The target is a PRC-barrel domain-containing protein from Deinococcus.

Target sequence: MTQHDDNSPDLLEKLGDSNMMLSDPSDDVRGRKVVDTHGEMLGHVSALFIDKQGRKVRFLQVGAGGFLGLGEREFLVPIEDVSSTTRAEVHINHSRDHVIAAPPFDPELTTKYDREFFDPYYGYYGLAPYWAGRY

Starting minibinder sequence: MEYYDAVLYKKTGNIYVFLYDEEEIDEEDREEIINNGPRPQFDSGSFPDYLLEAEDEEEAKEIFRELIK

This is the structural model for those sequences.
């Protein structure tokens, strides 16, 4: 994958204060509770990672915020794992334990959200990356 | 009166308020809020999360800001 600094479409970006860059503003699920496949809460959507070219959400960042002894841990969930949304909740297709066991993510240590960074998450979830077929 | 889920993300200071449809909140929850006030829904230090009653979103935010100050 490319690693150049020209703000190429290979990078995902966190959604800013405005959701006007999203093609569908209803995709802005920040703040909603994240509920696993068993109905158990994992945390809240703390950030969204956006494909600027497609103007779409590709990953949820989920913050546990101290829930169940998880501390300030943050988790990444690909949008393809979302089964449904309500006004207050986002439901995902995997268990809380599955999300917790994903490749570790530390937003304090991550400086570049490129395809190389996200590829292990797609592999873990058994999904084709959103950029497959763009080459 | 309407019912709202109000959430603070402490890391950013952002407040999110979500209107519940009347069908989504049961009578028992309504009675609890009327009698006891706003109810915590998720015990998280970084994501205070309350179910509360308010006239509209603006009032819901005002009530919530008072709760979490």

All structures and binding outcomes here are computed predictions, not laboratory measurements.

How does the starting binder fare with tyrosine in place of Phe42 (against target Met41 and Phe67), methionine in place of Phe47 (against target His44, Ser46 and Gly63) and proline in place of Asp49 (hydrogen-bonded to target His44)? Predicted binding is greatly reduced, with no reliable placement on the target. Losing a ring and a hydrogen bond around target His44 may be responsible. The starting design remains the parent, the leading design on which each candidate is built and against which it is judged.

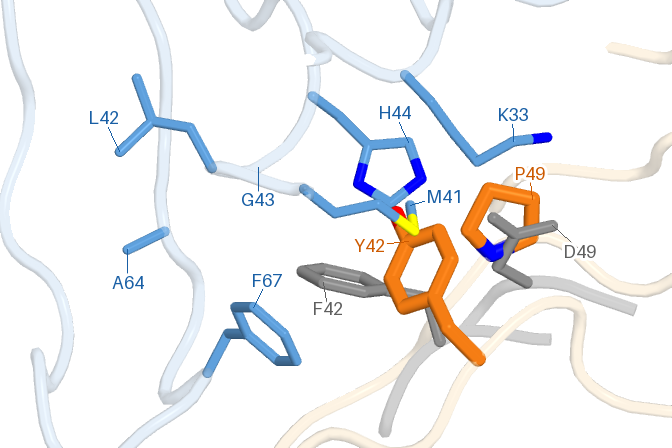
Tyr42 and Pro49 laid onto the parent's pose near target Met41, His44 and Phe67, with old side chains gray, new ones orange and target residues blue. Throughout, dashed lines are the polar contacts of just the one model drawn; the text counts only contacts that most of the models share.

What about leucine in place of Ser46, a binder loop residue that hydrogen-bonds to target Glu72 and the Gly65 backbone? Predicted binding is essentially unchanged, and the parent stays. Leucine keeps the backbone bond and rests against Glu72, so nonpolar contact may offset the lost side-chain bond.

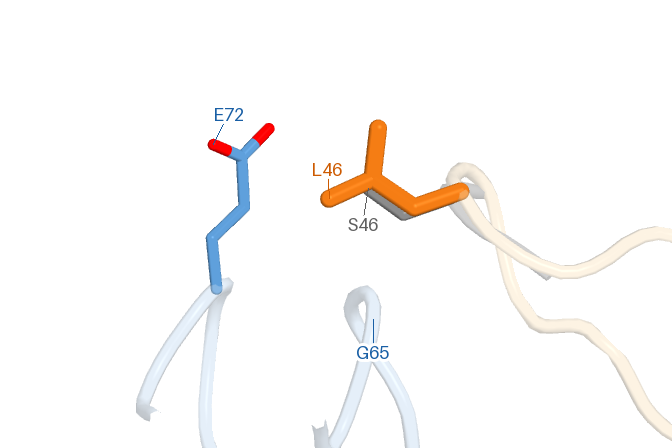
Leucine in place of Ser46, beside target Gly65 and Glu72.

What happens with asparagine in place of both Tyr9 (against target Ser46) and Phe47 (against target His44, Ser46 and Gly63), plus alanine in place of Asp43 (grazing target Phe67)? The candidate ranks far worse and cannot be placed with confidence. Small polar amides probably cover the target's strands poorly compared with rings.

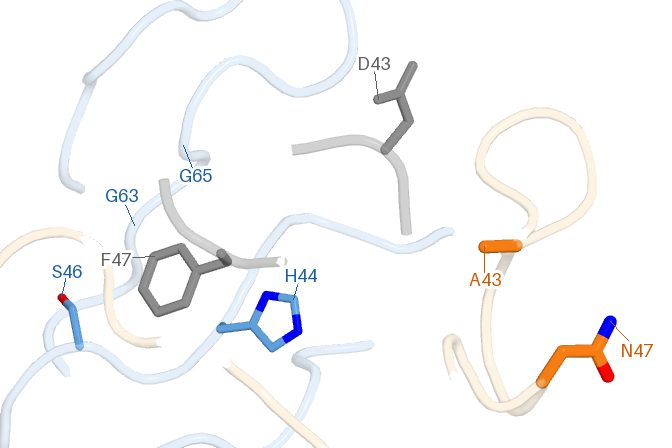
Asn47 and Ala43 laid onto the parent's pose near target His44, Ser46 and Gly65.

How does the binder respond to glutamate in place of Asp5 (salt-bridged to target Lys33), asparagine in place of Ser44 (bonded to the target Gly65 backbone) and glutamine in place of Phe47 (over target His44)? The set is computed to be very unfavorable, leaving the binding position uncertain. Loss of the Phe47 ring is again a suspect, though never tested alone.

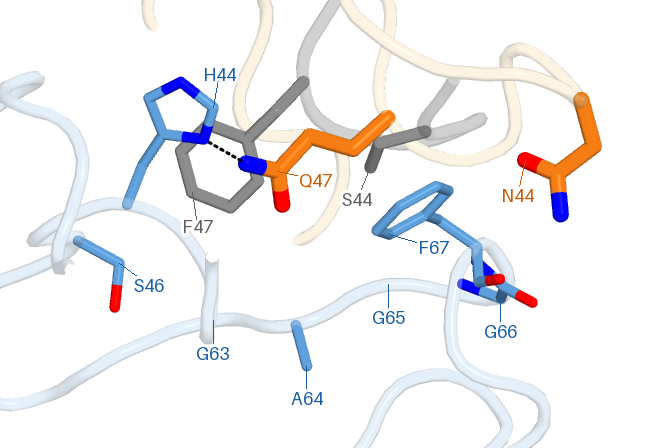
Gln47 and Asn44 with target His44, Ser46 and Gly63 through Phe67.

What follows from isoleucine in place of Val7, a strand residue against target His44, and methionine in place of Phe42, against target Met41 and Phe67? This pair is predicted to weaken binding, and no dependable complex emerges. Both positions stay hydrophobic, so shape may be the issue.

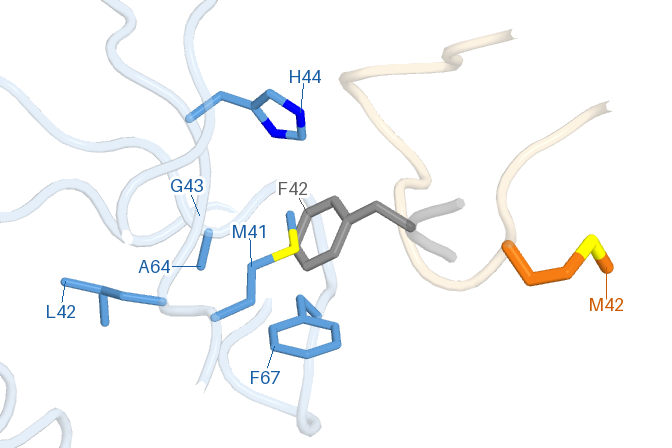
Methionine in place of Phe42, near target Met41 and Phe67.

Where does a candidate rank with isoleucine in place of Phe18 (against target Gly31, Arg32, Arg87 and Ala88), tryptophan in place of Tyr20 and methionine in place of Gln41 (both brushing target Lys33)? It ranks lower, without a trustworthy placement. Branched isoleucine may fit poorly where a flat ring lay, but the other changes could contribute.

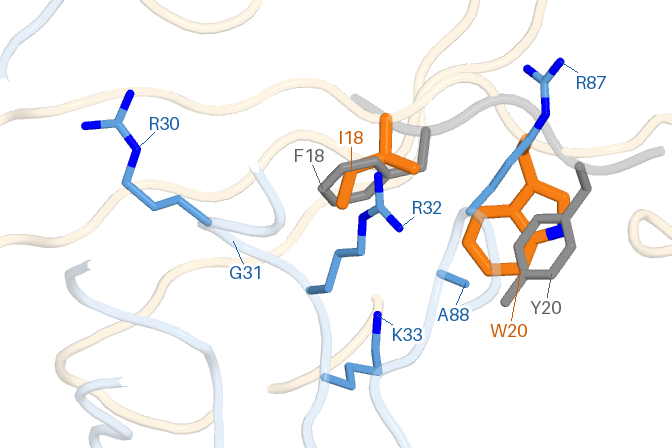
Ile18 and Trp20 near target Gly31, Arg32, Lys33, Arg87 and Ala88.

What is the effect of lysine in place of Arg39, a loop residue with no lasting target contact? Predicted binding is sharply reduced, and the binder's position becomes uncertain. The contacts do not explain this; arginine might support the binder's own loop.

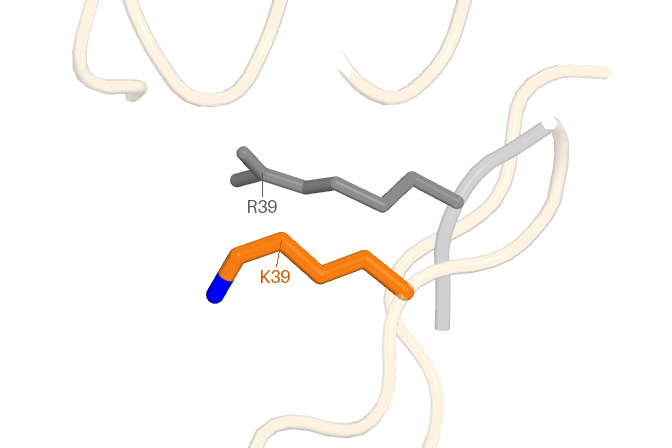
Lysine in place of Arg39, with no target residue close enough to draw.

And tyrosine in place of Phe18 (against target Gly31, Arg32, Arg87 and Ala88), with serine in place of Asp43 (grazing target Phe67)? The candidate ranks worse and has no convincing placement. The added hydroxyl or the lost charge could be the cause.

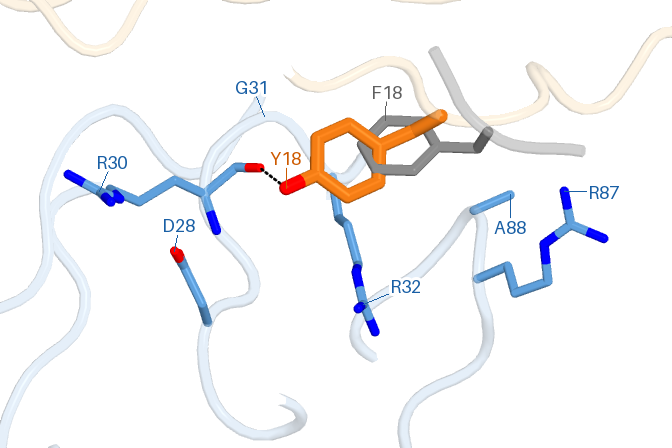
Tyrosine in place of Phe18, near target Gly31, Arg32 and Arg87.

What comes of phenylalanine in place of Tyr9 (against target Ser46), glutamate in place of Leu19 (against target Arg87) and leucine in place of Ser46 (bonded to target Gly65 and Glu72)? Predicted binding is greatly improved, and this becomes the parent. Phe9 spreads across target Gly31, His44, Val45 and Ser46, and Glu19 forms a salt bridge with target Arg87, while binder Asp5 loses its bridge to target Lys33. Since Leu46 was neutral alone, better ring seating and charge pairing are plausible causes, though neither is isolated.

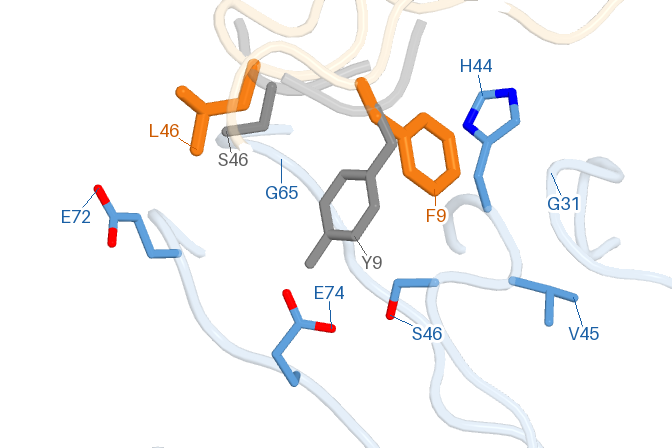
Phe9 and Leu46 with target Gly31, His44, Val45, Ser46, Gly65 and Glu72.

How does this parent respond to leucine in place of Glu19 (paired with target Arg87), phenylalanine in place of Gln41 (skimming target Lys33 and Met41) and serine in place of Leu46 (against target Gly65 and Glu72)? The result ranks far lower, with no reliable docking. Losing the salt bridge may matter, but so may the other changes.

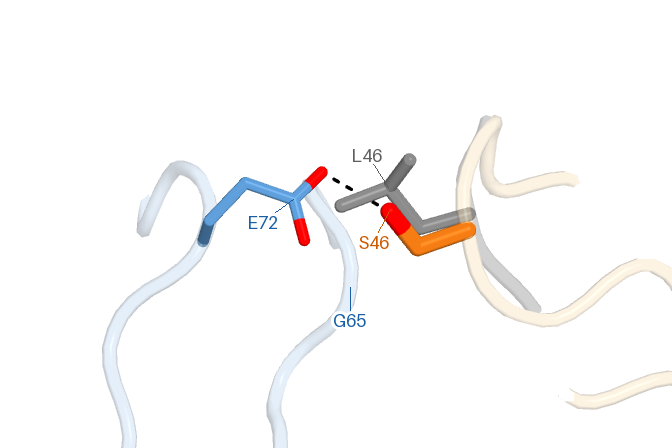
Serine in place of Leu46, near target Gly65 and Glu72.

What does leucine in place of Val7, against target His44, do alone? It is predicted to weaken binding substantially. Leucine still touches His44, so the contacts offer little explanation. As perhaps with isoleucine earlier, a larger side chain may crowd this spot.

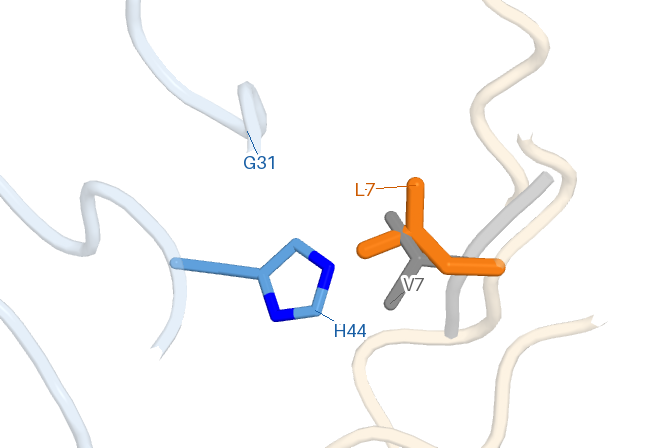
Leucine in place of Val7, beside target Gly31 and His44.

What about isoleucine in place of Pro48, a strand residue with no persistent target contact? The change is computed to be favorable and is carried forward. Ile48 also stays clear of the target, but the nearby binder loop rearranges: Ser44 meets target Gly71, Gly45 bonds to that residue's backbone, and Leu46 loses its backbone bond to target Gly65. The benefit is probably indirect, from freeing a backbone that proline constrained.

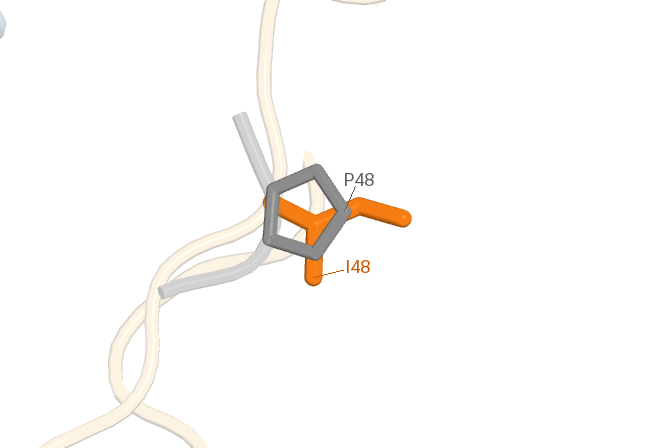
Isoleucine in place of Pro48, with no target residue close enough to draw.

What happens with asparagine in place of Asp5 (brushing target Lys33 and His44) and glutamate in place of Gln41 (hydrogen-bonded to target Lys33)? The candidate ranks about level, so the parent stays. Both new residues touch Lys33 only lightly, suggesting that this edge contributes little.

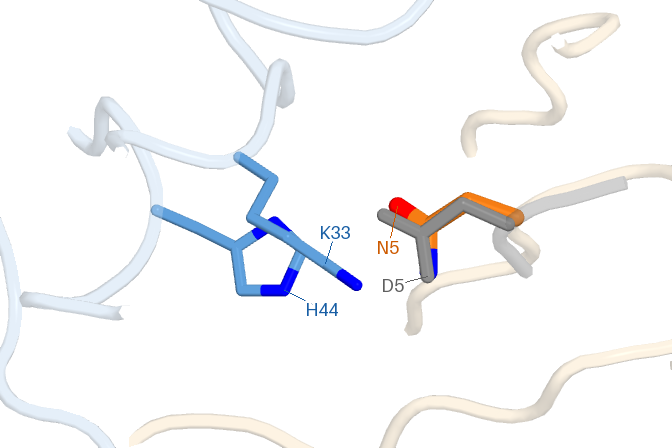
Asparagine in place of Asp5, near target Lys33 and His44.

How do leucine in place of Tyr20 (bonded to target Lys33, against Ala88 and Glu89) and glutamine in place of Phe42 (against target Met41 and Phe67) fare together? They are predicted to strengthen binding, and both enter the parent. Leu20 only skims target Arg87 and Ala88, while Gln42 hydrogen-bonds to the target Gly66 backbone. An amide may suit this glycine-rich loop's exposed backbone, although the credit cannot be divided.

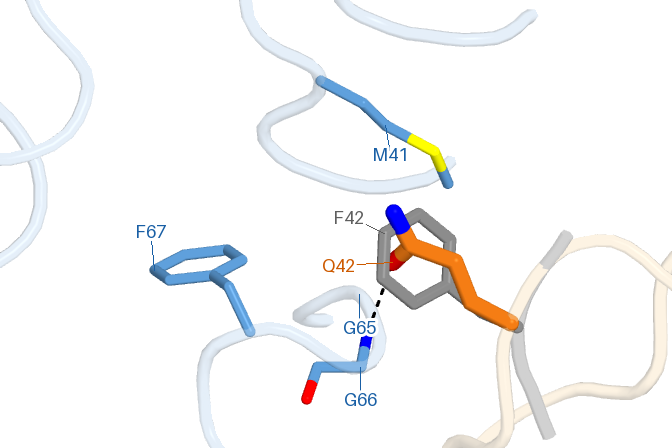
Glutamine in place of Phe42, with target Met41, Gly65, Gly66 and Phe67.

What results from glutamate in place of Phe9 (across target Gly31 and His44 through Ser46) and alanine in place of Glu24 (bonded to target Thr86, beside Glu89)? Predicted binding is much reduced. The binder settles differently, with Glu9 hardly reaching target Ser46 and Ala24 out of contact. A charged side chain is probably a poor substitute for the ring, and the lost hydrogen bond may add to the cost.

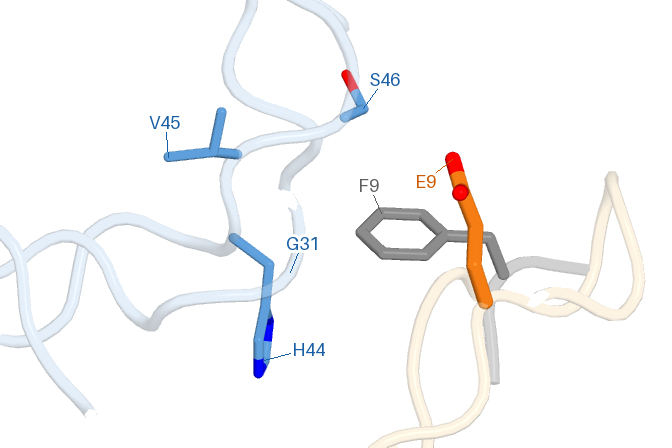
Glutamate in place of Phe9, near target Gly31, His44, Val45 and Ser46.

What about tryptophan in place of Phe18 (against target Gly31, Arg32, Arg87 and Ala88) and glutamate in place of Leu20 (skimming target Arg87 and Ala88)? This candidate ranks worse. Trp18 keeps the old contacts and bonds to the target Arg30 backbone, while Glu20 bridges to target Lys33 but approaches target Glu89. Repulsion between the glutamates or the larger ring may outweigh the new bonds.

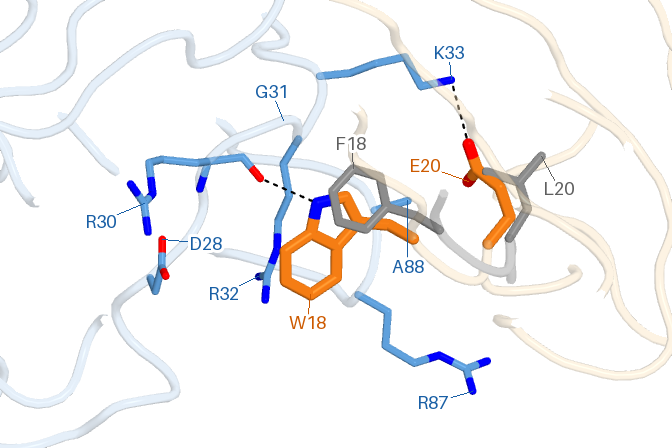
Trp18 and Glu20 near target Arg30, Arg32, Lys33 and Arg87.

How does arginine do in place of Ser44, which bonds to the target Ala64 backbone and touches Gly65? It is computed to be unfavorable. Arg44 merely brushes target Gly66, apparently unable to replace the short hydroxyl's bond.

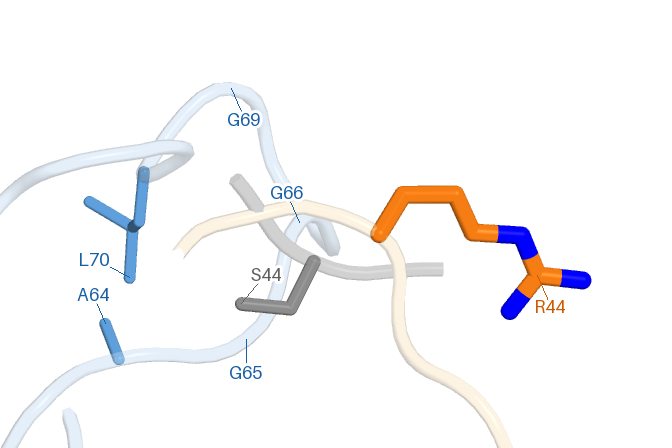
Arginine in place of Ser44, near target Ala64, Gly65 and Gly66.

What follows from glutamate in place of Lys11 (salt-bridged to target Glu72 and Glu108), tyrosine in place of Phe18 (between target Gly31, Arg32, Arg87 and Ala88) and asparagine in place of Leu46 (against target Gly63, Glu72 and Glu74)? The candidate ranks much lower. Tyr18 bonds to the target Arg30 backbone and Asn46 to target Glu72 and Glu74, but Glu11 loses contact. Reversing a charge beside this acidic patch is a likely contributor.

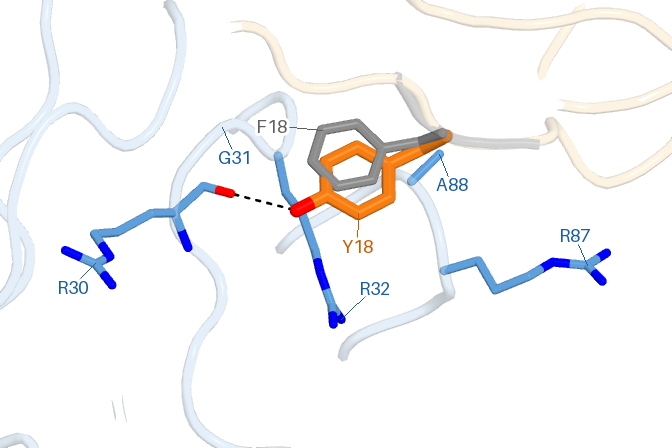
Tyrosine in place of Phe18, with target Arg30, Gly31, Arg32 and Arg87.

And alanine in place of Ser44, the binder residue bonded to the target Ala64 backbone? Predicted binding is reduced. Ala44 only grazes target Gly65 and Gly66. Since small and large replacements both lose ground, the hydroxyl itself seems to matter.

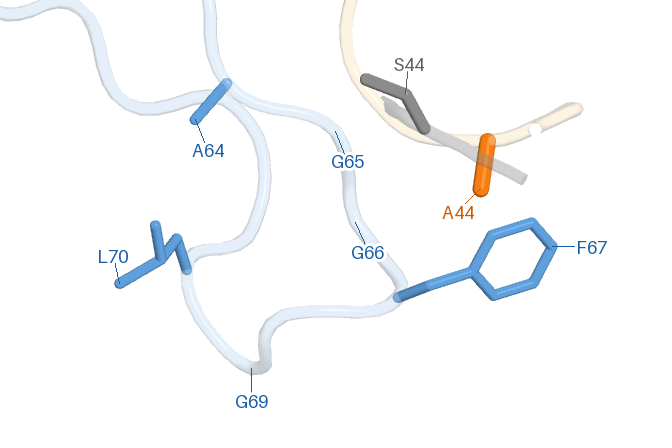
Alanine in place of Ser44, near target Ala64, Gly65 and Gly66.

The best design carries Phe9, Glu19, Leu20, Gln42, Leu46 and Ile48. It ranks far better than the start, and its interface is predicted with confidence.

Final sequence: MEYYDAVLFKKTGNIYVFELDEEEIDEEDREEIINNGPRPQQDSGLFIDYLLEAEDEEEAKEIFRELIK

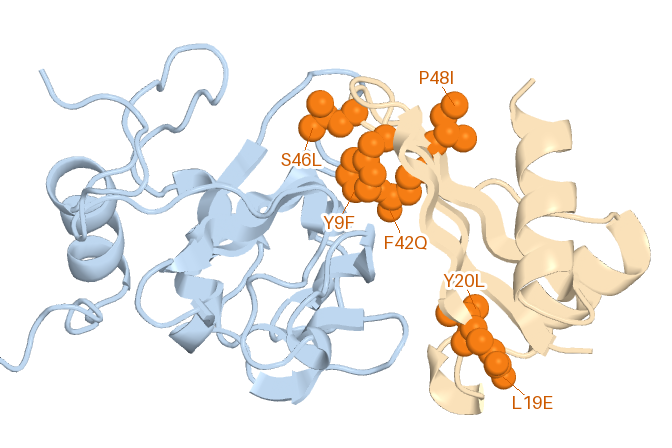
The final complex, with the target pale blue, the binder pale orange and side chains that differ from the start as orange spheres.

The predictions favor a binder that covers the target's strands with nonpolar side chains: compact Val7 and flat Phe9 around target Gly31 and His44, Phe18 by target Arg32 and Arg87, and Phe47 over target His44 and Ala64. Complementary charges flank this core, with binder Lys11 facing target Glu72 and Glu108, and binder Glu19 and Asp21 by target Arg87. Binder Glu24 and Asp49 hydrogen-bond to target Thr86 and His44, respectively.

The target's glycine-rich loop appears to suit backbone hydrogen bonds from binder Gln42, Ser44 and Gly45, helped indirectly by isoleucine rather than proline at binder position 48. Single changes argue against enlarging Val7, removing the Ser44 hydroxyl or replacing Arg39 with lysine. Less certainly, because they come from combined changes, the predictions also disfavor replacing the binder's core phenylalanines or putting acidic side chains at its positions 11 and 20.